The starting design is an 81-residue minibinder whose two helices lie against the helices of its target, biogenesis of lysosome-related organelles complex 1 subunit 7 from Cimicomorpha. All structures and outcomes here come from prediction rather than measurement, and real binding may differ.

Target: MDPETGSTNTSLEDKTDDFCENPTRDSLAEGLMSVLKPTIDQLDERVRTTRVSQLELKQQLESLSEDLKNITYEQNSPLDLEVYSQKLLNSRHKITVVSNILQAAQGID

Starting design: MRRTRRERRRARERASARLLAAIERVLAARDRAQGRIDEYEEFLDELPDDDPDHELVYVQKRTLAEAREVLDFVREEVLSA

Predicted structure:
């Protein structure tokens, strides 16, 4: 282990704030977070409600896909229903991808 | 045996009604998701011009534009059956 101060280039990591060795810096960080928190909370809420609406849409597409499969089984339906079912699968995948990107762009996980 | 064609026709009519109802629910959910995206974009547009936030805002707006494109795609595929 090199001198603690000499290798602290990486002290930008998350560990230093737990030590409280810099009480003035901890107080400033707490103050900055309290100013930013209302905006961050509103962003989190907007991401959450948007992803819920995307989940609801995905659930309705799944229900439609289920109805198509039941109709195909019951009626020996032609290829048109199979093509439509594939289109619904594509739509479900696109919604999932965008929902995941939205979560990652939020930086929350 | 002799009643199968009439029973098949009524089953097809019930299946069509269920499919139409499911399509209506999909379109309603799409419209709600569109509304949420619109509200989110309005919130981003109201944020002040602070340097620390503008790249995050840009990334989120880019992602919302992609989400809007997906909702348009869903609407088109559902209606174009």
């Amino acid at each position: 282990m090199d001198p603690e101060t000499g290798s602290t280039n990486t002290s930008l990591e998350d560990k230093t704030d737990d030590f409280c060795e810099n009480p003035t810096r901890d107080s400033l960080a707490e103050g900055l977070m309290s100013v930013l928190k209302p905006t961050i909370d509103q962003l989190d809420e907007r991401v959450r409600t948007t992803r819920v609406s995307q989940l609801e849409l995905k659930q309705q597409l799944e229900s439609l896909s289920e109805d198509l499969k039941n109709i195909t089984y019951e009626q020996n339906s032609p290829l048109d229903l199979e093509v439509y079912s594939q289109k619904l699968l594509n739509s479900r995948h696109k919604i999932t991808v965008v929902s995941n990107i939205l979560q990652a762009a939020q930086g929350i996980d | 045996m002799r009643r199968t064609r009439r029973e098949r026709r009524r089953a097809r009519e019930r299946a069509s009604a269920r499919l139409l109802a499911a399509i209506e629910r999909v379109l309603a959910a799409r419209d709600r998701a569109q509304g949420r995206i619109d509200e989110y974009e309005e919130f981003l547009d109201e944020l002040p011009d602070d340097d620390p936030d503008h790249e995050l805002v840009y990334v989120q707006k880019r992602t919302l534009a992609e989400a809007r494109e997906v909702l348009d795609f869903v609407r088109e595929e559902v209606l174009s059956a």

The binder's first helix follows the target from Gln75 back to Gln42, passing Ile71, Leu64, Leu57 and Leu43. Its second helix covers another target stretch, from Leu102 back to Tyr84. Each candidate is made from the incumbent, the best design so far, and compared with it.

## A11L

Would I regret ordering A11L? Not really; predicted binding is unchanged. On the first helix, binder Ala11 only grazes target Gln75, and the larger leucine gets no better purchase. The starting design stays the incumbent.

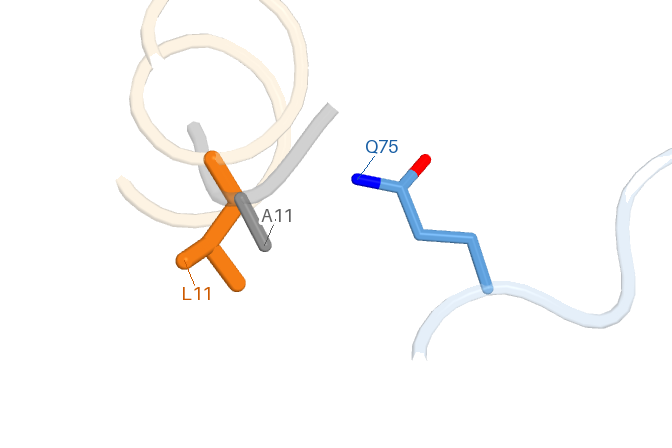
A11L beside target Gln75, with the old side chain gray, the new one orange and target residues blue. Dashes in these pictures mark polar contacts in a single prediction; a bond that most other predictions lack is treated as absent in the text.

## R36M

Does R36M weaken binding? No, modelled binding looks unaffected, and the edit is not kept. Binder Arg36 rests on target Ser53; methionine keeps that contact and adds Thr50. An uncharged chain apparently serves equally well here.

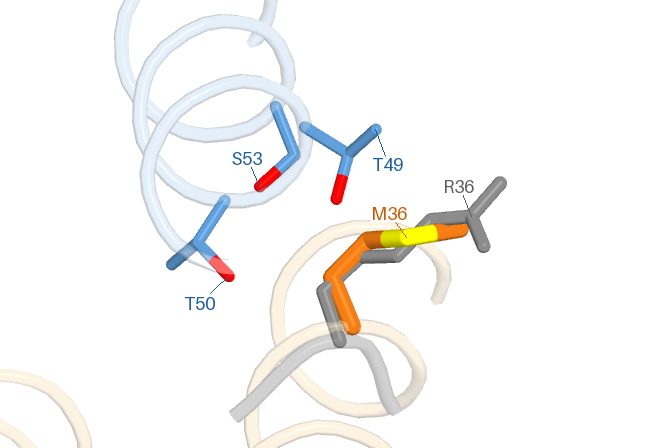
R36M with target Thr49, Thr50 and Ser53.

## F43I

Were the binder to carry F43I, how would it fare? Far worse than the incumbent, by prediction. Binder Phe43, late in the first helix, lies against target Gln42 and Leu43. With isoleucine, no reliable pose emerges, suggesting that a shorter, branched side chain cannot replace the broad ring.

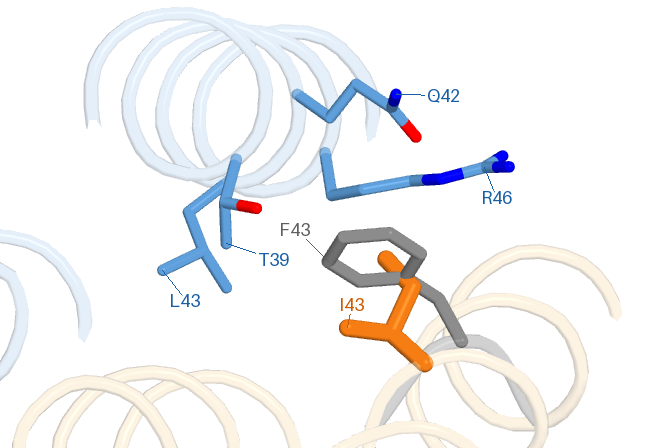
F43I laid onto the incumbent's pose, with target Thr39, Gln42, Leu43 and Arg46.

## T63I and V70L

Would I regret ordering T63I with V70L? Probably; predicted binding gets worse. On the binder's second helix, Ile63 keeps threonine's contacts with target Ile101 and Leu102, while Leu70 keeps Lys94 and Ile95 but loses Val98. Binder Phe73 also leaves target Lys94. Extra bulk may disturb the fit, though neither edit can be singled out.

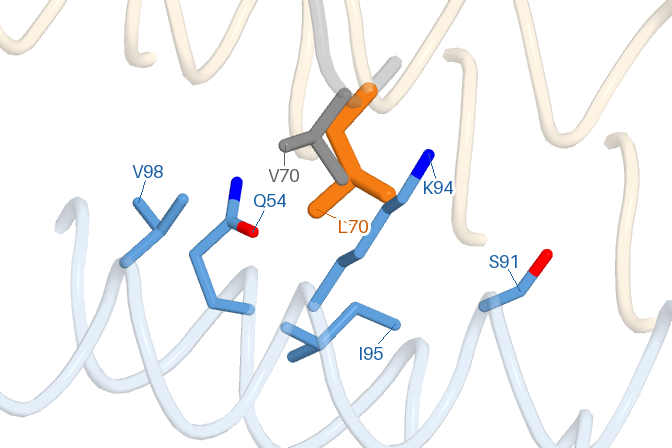
V70L with target Gln54, Ser91, Lys94, Ile95 and Val98.

## R18F and R32K

Do R18F and R32K weaken binding? No, computed binding holds steady, and neither is kept. Binder Phe18 settles against target Asp67, which arginine only brushes, and Lys32 preserves the charge pairing with target Glu56. Binder Arg25 loses its hydrogen bond to target Gln60, so gains and losses may cancel.

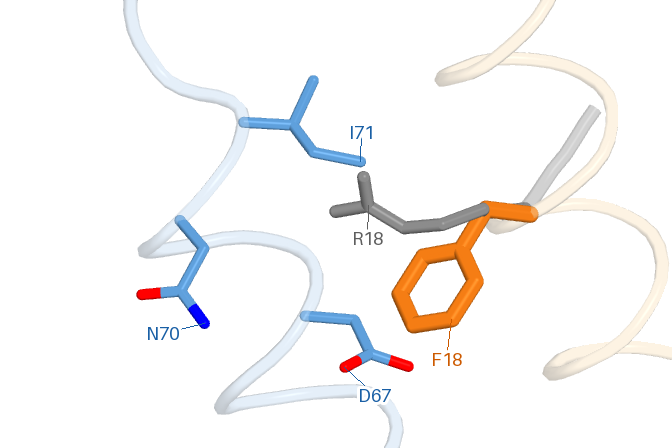
R18F with target Asp67, Asn70 and Ile71.

## R18W

How would R18W alone fare? Worse than the incumbent, the model predicts. Binder Arg18 skims target Asp67, Asn70 and Ile71, whereas tryptophan skims only Asp67. Such faint contacts do not clearly explain the drop.

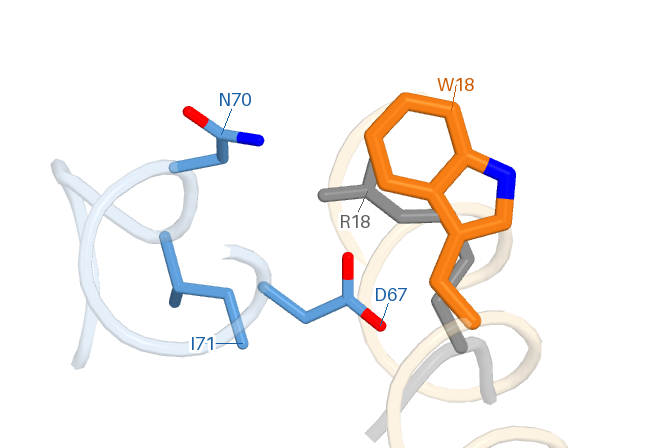
R18W with target Asp67, Asn70 and Ile71.

## A11R and F43M

Would I regret ordering A11R with F43M? Very probably; predicted binding is far worse, with no dependable pose. Binder Ala11 hardly reaches target Gln75, so the likelier cause is trading Phe43's rigid ring, against target Gln42 and Leu43, for flexible methionine. The pairing leaves that unproven.

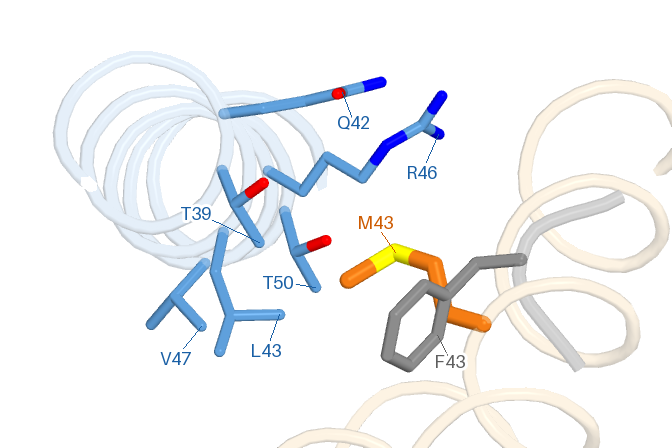
F43M with target Thr39, Gln42, Leu43, Arg46, Val47 and Thr50.

## R12S

Does R12S weaken binding? No, it looks unaffected in the model, and the incumbent stands. Binder Arg12 leans on target Gln75, which little serine scarcely reaches. This contact at the end of the interface seems dispensable.

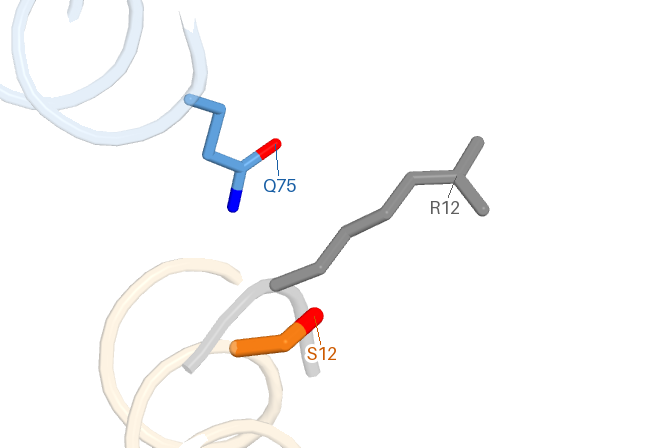
R12S beside target Gln75.

## F43L and E77R

How would a binder carrying F43L and E77R fare? It is expected to do far worse. The pose changes: binder Leu43 meets target Leu43 and Arg46, losing Gln42, and binder position 77 moves from target Lys87 to Tyr84. Losing the ring or placing a positive charge near lysine could each be responsible.

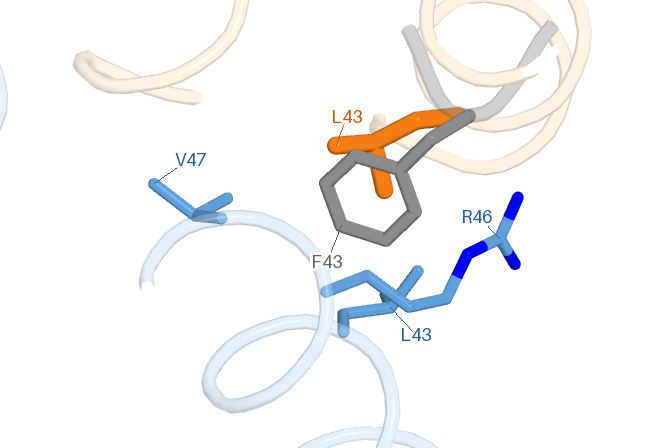
F43L with target Leu43, Arg46 and Val47, the incumbent laid onto the candidate's pose.

## A15L

Would I regret ordering A15L? Not really; computed binding stays level, and the edit is set aside. Binder Ala15 already touches target Ile71, and leucine finds no additional partner. A methyl group appears to be enough.

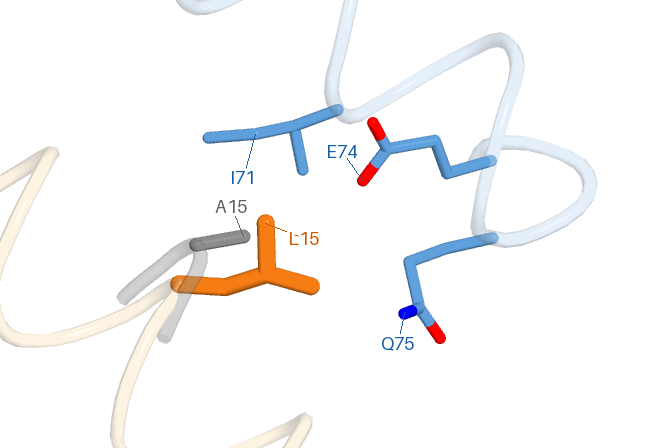
A15L with target Ile71, Glu74 and Gln75.

## R12N and R18P

Do R12N and R18P weaken binding? Yes, the prediction is that they do. Binder Asn12 loses hold of target Gln75, and Pro18 merely grazes Asp67. Since serine is tolerated at position 12, proline's tendency to disrupt a helix is the more plausible cause.

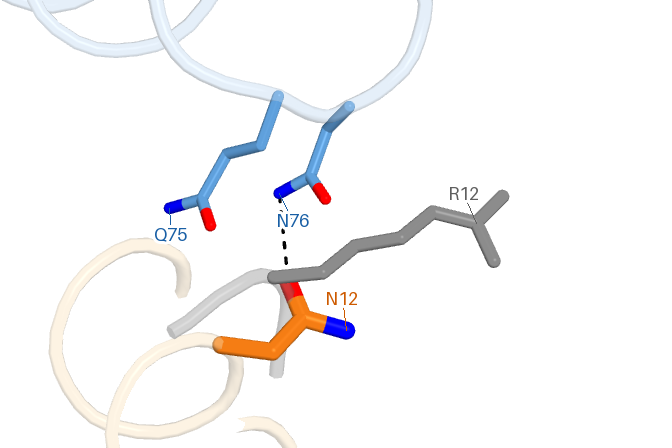
R12N with target Gln75 and Asn76.

## L71M

Were the binder to carry L71M, how would it fare? Likely on par with the incumbent, which stays. From the second helix, methionine reaches target Leu57 more fully than binder Leu71 does, but that added hydrophobic contact brings no predicted gain.

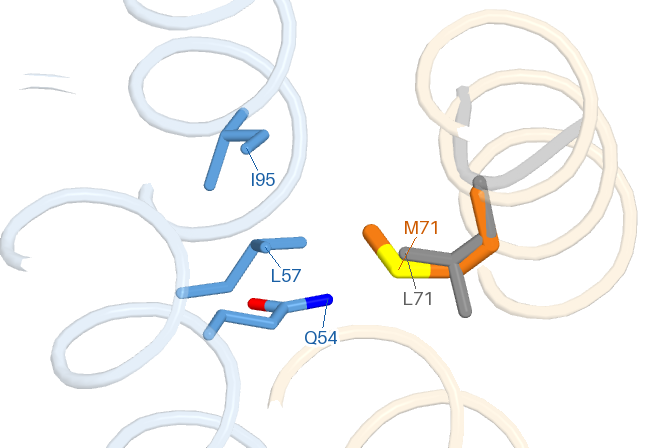
L71M with target Gln54, Leu57 and Ile95.

## Q34V and V59N

Would I regret ordering Q34V with V59N? No, predicted binding improves, and this candidate becomes the incumbent. Binder position 34 has no stable target contact before or after, and Asn59 gives up valine's faint touch on target Ala105. Elsewhere, binder Glu77 gains a salt bridge to target Lys87, but that also appears in candidates that do not improve. The contacts leave the gain unexplained, and neither edit can claim it alone.

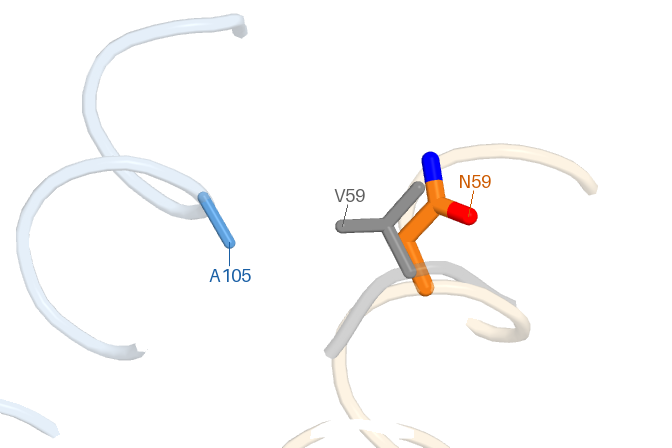
V59N near target Ala105.

## L19V and L44G

Do L19V and L44G weaken binding? Yes, severely in the model, which finds no convincing pose. Binder Leu19 sits among target Leu64, Leu68 and Ile71, while binder Leu44 just brushes target Leu43. Valine may underfill that hydrophobic patch and glycine may loosen the helix; their effects cannot be separated.

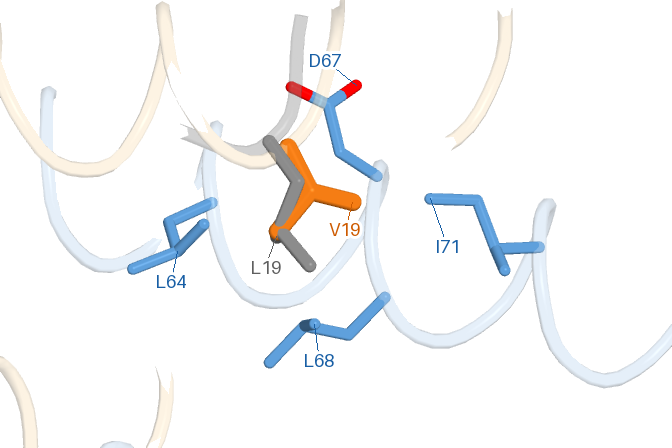
L19V with target Leu64, Asp67, Leu68 and Ile71.

## A15H

How would A15H fare? Likely on par with the incumbent, so alanine stays. Binder His15 keeps the contact with target Ile71 and adds hydrogen bonds to Glu74 and Gln75. These may simply replace bonds to water, leaving no predicted benefit.

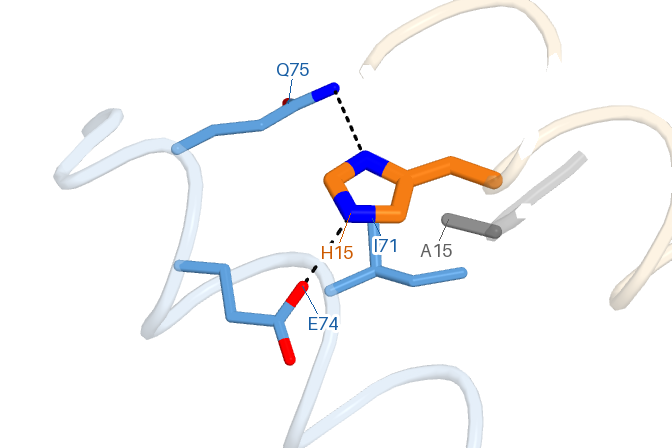
A15H with target Ile71, Glu74 and Gln75.

## Y40F

Would I regret ordering Y40F? No, modelled binding improves, and the edit joins the incumbent. Binder Tyr40 lies against target Arg46 and Val47 and hydrogen-bonds to Gln106. Phenylalanine gives up that bond but adds target Leu43, while binder Phe43 gains Arg46. Closer nonpolar packing seems to outweigh both the lost bond and a lost salt bridge between binder Glu39 and target Arg46.

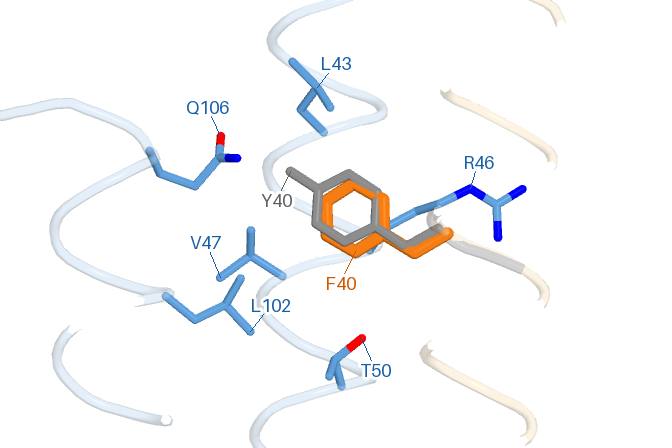
Y40F with target Leu43, Arg46, Val47, Thr50, Leu102 and Gln106.

## A81M

Does A81M weaken binding? No, it is predicted to strengthen it, and the edit is carried forward. At the binder's tail, Ala81 hardly reaches target Tyr84, whereas methionine nestles against Leu64, Tyr84 and Leu88. Bridging these two target stretches with a long hydrophobic chain apparently outweighs losing binder Val78's backbone hydrogen bond to Tyr84.

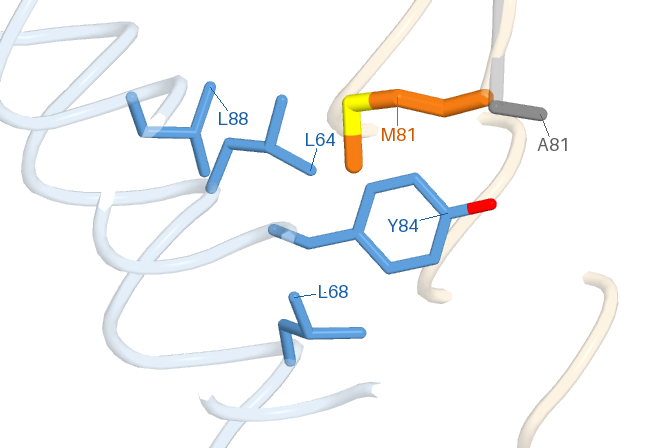
A81M with target Leu64, Leu68, Tyr84 and Leu88.

## R18I and F73V

How would a binder carrying R18I and F73V fare? Worse than the incumbent, by prediction. Binder Arg18 now rests on target Ile71, but isoleucine meets Asp67 instead, and Val73 retains little of phenylalanine's contact with target Lys94. Binder Met81 also loses target Leu88. New hydrogen bonds to target Ser91 and Tyr84 seem not to compensate, and either edit could be responsible.

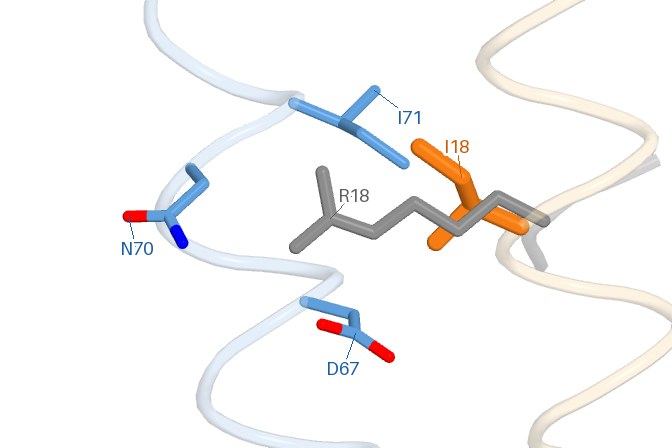
R18I with target Asp67, Asn70 and Ile71.

## The overall best design

The best design carries Q34V, Y40F, V59N and A81M. It is predicted to bind far better than the start, with a confidently modelled interface.

Final design: MRRTRRERRRARERASARLLAAIERVLAARDRAVGRIDEFEEFLDELPDDDPDHELVYNQKRTLAEAREVLDFVREEVLSM

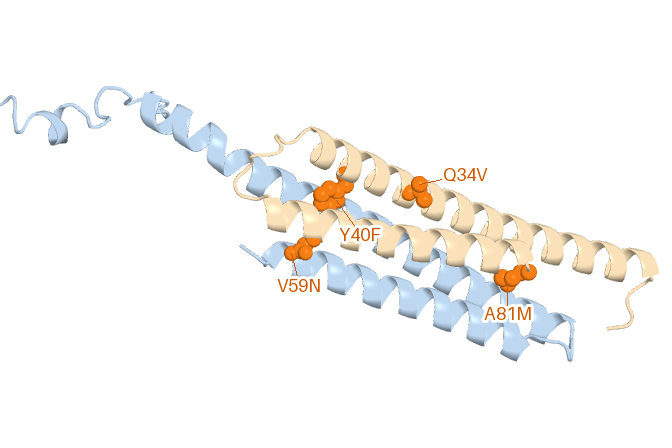
The final complex, target pale blue and binder pale orange, with side chains that differ from the start as orange spheres.

## What this target wants

The predictions favor hydrophobic packing along both binder helices. At one end, they favor phenylalanines at binder positions 40 and 43, against target Leu43 and Arg46. At the other, they favor methionine at 81, reaching target Leu64, Tyr84 and Leu88.

Between these, binder Leu19, Ile23 and Val26 cover the target's nonpolar strip from Leu61 to Ile71, while Thr63, Val70, Phe73 and Val74 meet the stretch from Lys94 to Leu102. Edits among these come only in pairs, but the outcomes favor keeping the original side chains. The predictions also favor retaining binder Arg18 and keeping Val34 and Asn59 together.

Extra bulk or hydrogen bonds at binder positions 11 and 15 bring no predicted gain. The predictions argue most strongly against replacing Phe43, and also against tryptophan at 18 and, less certainly, proline or glycine in the first helix.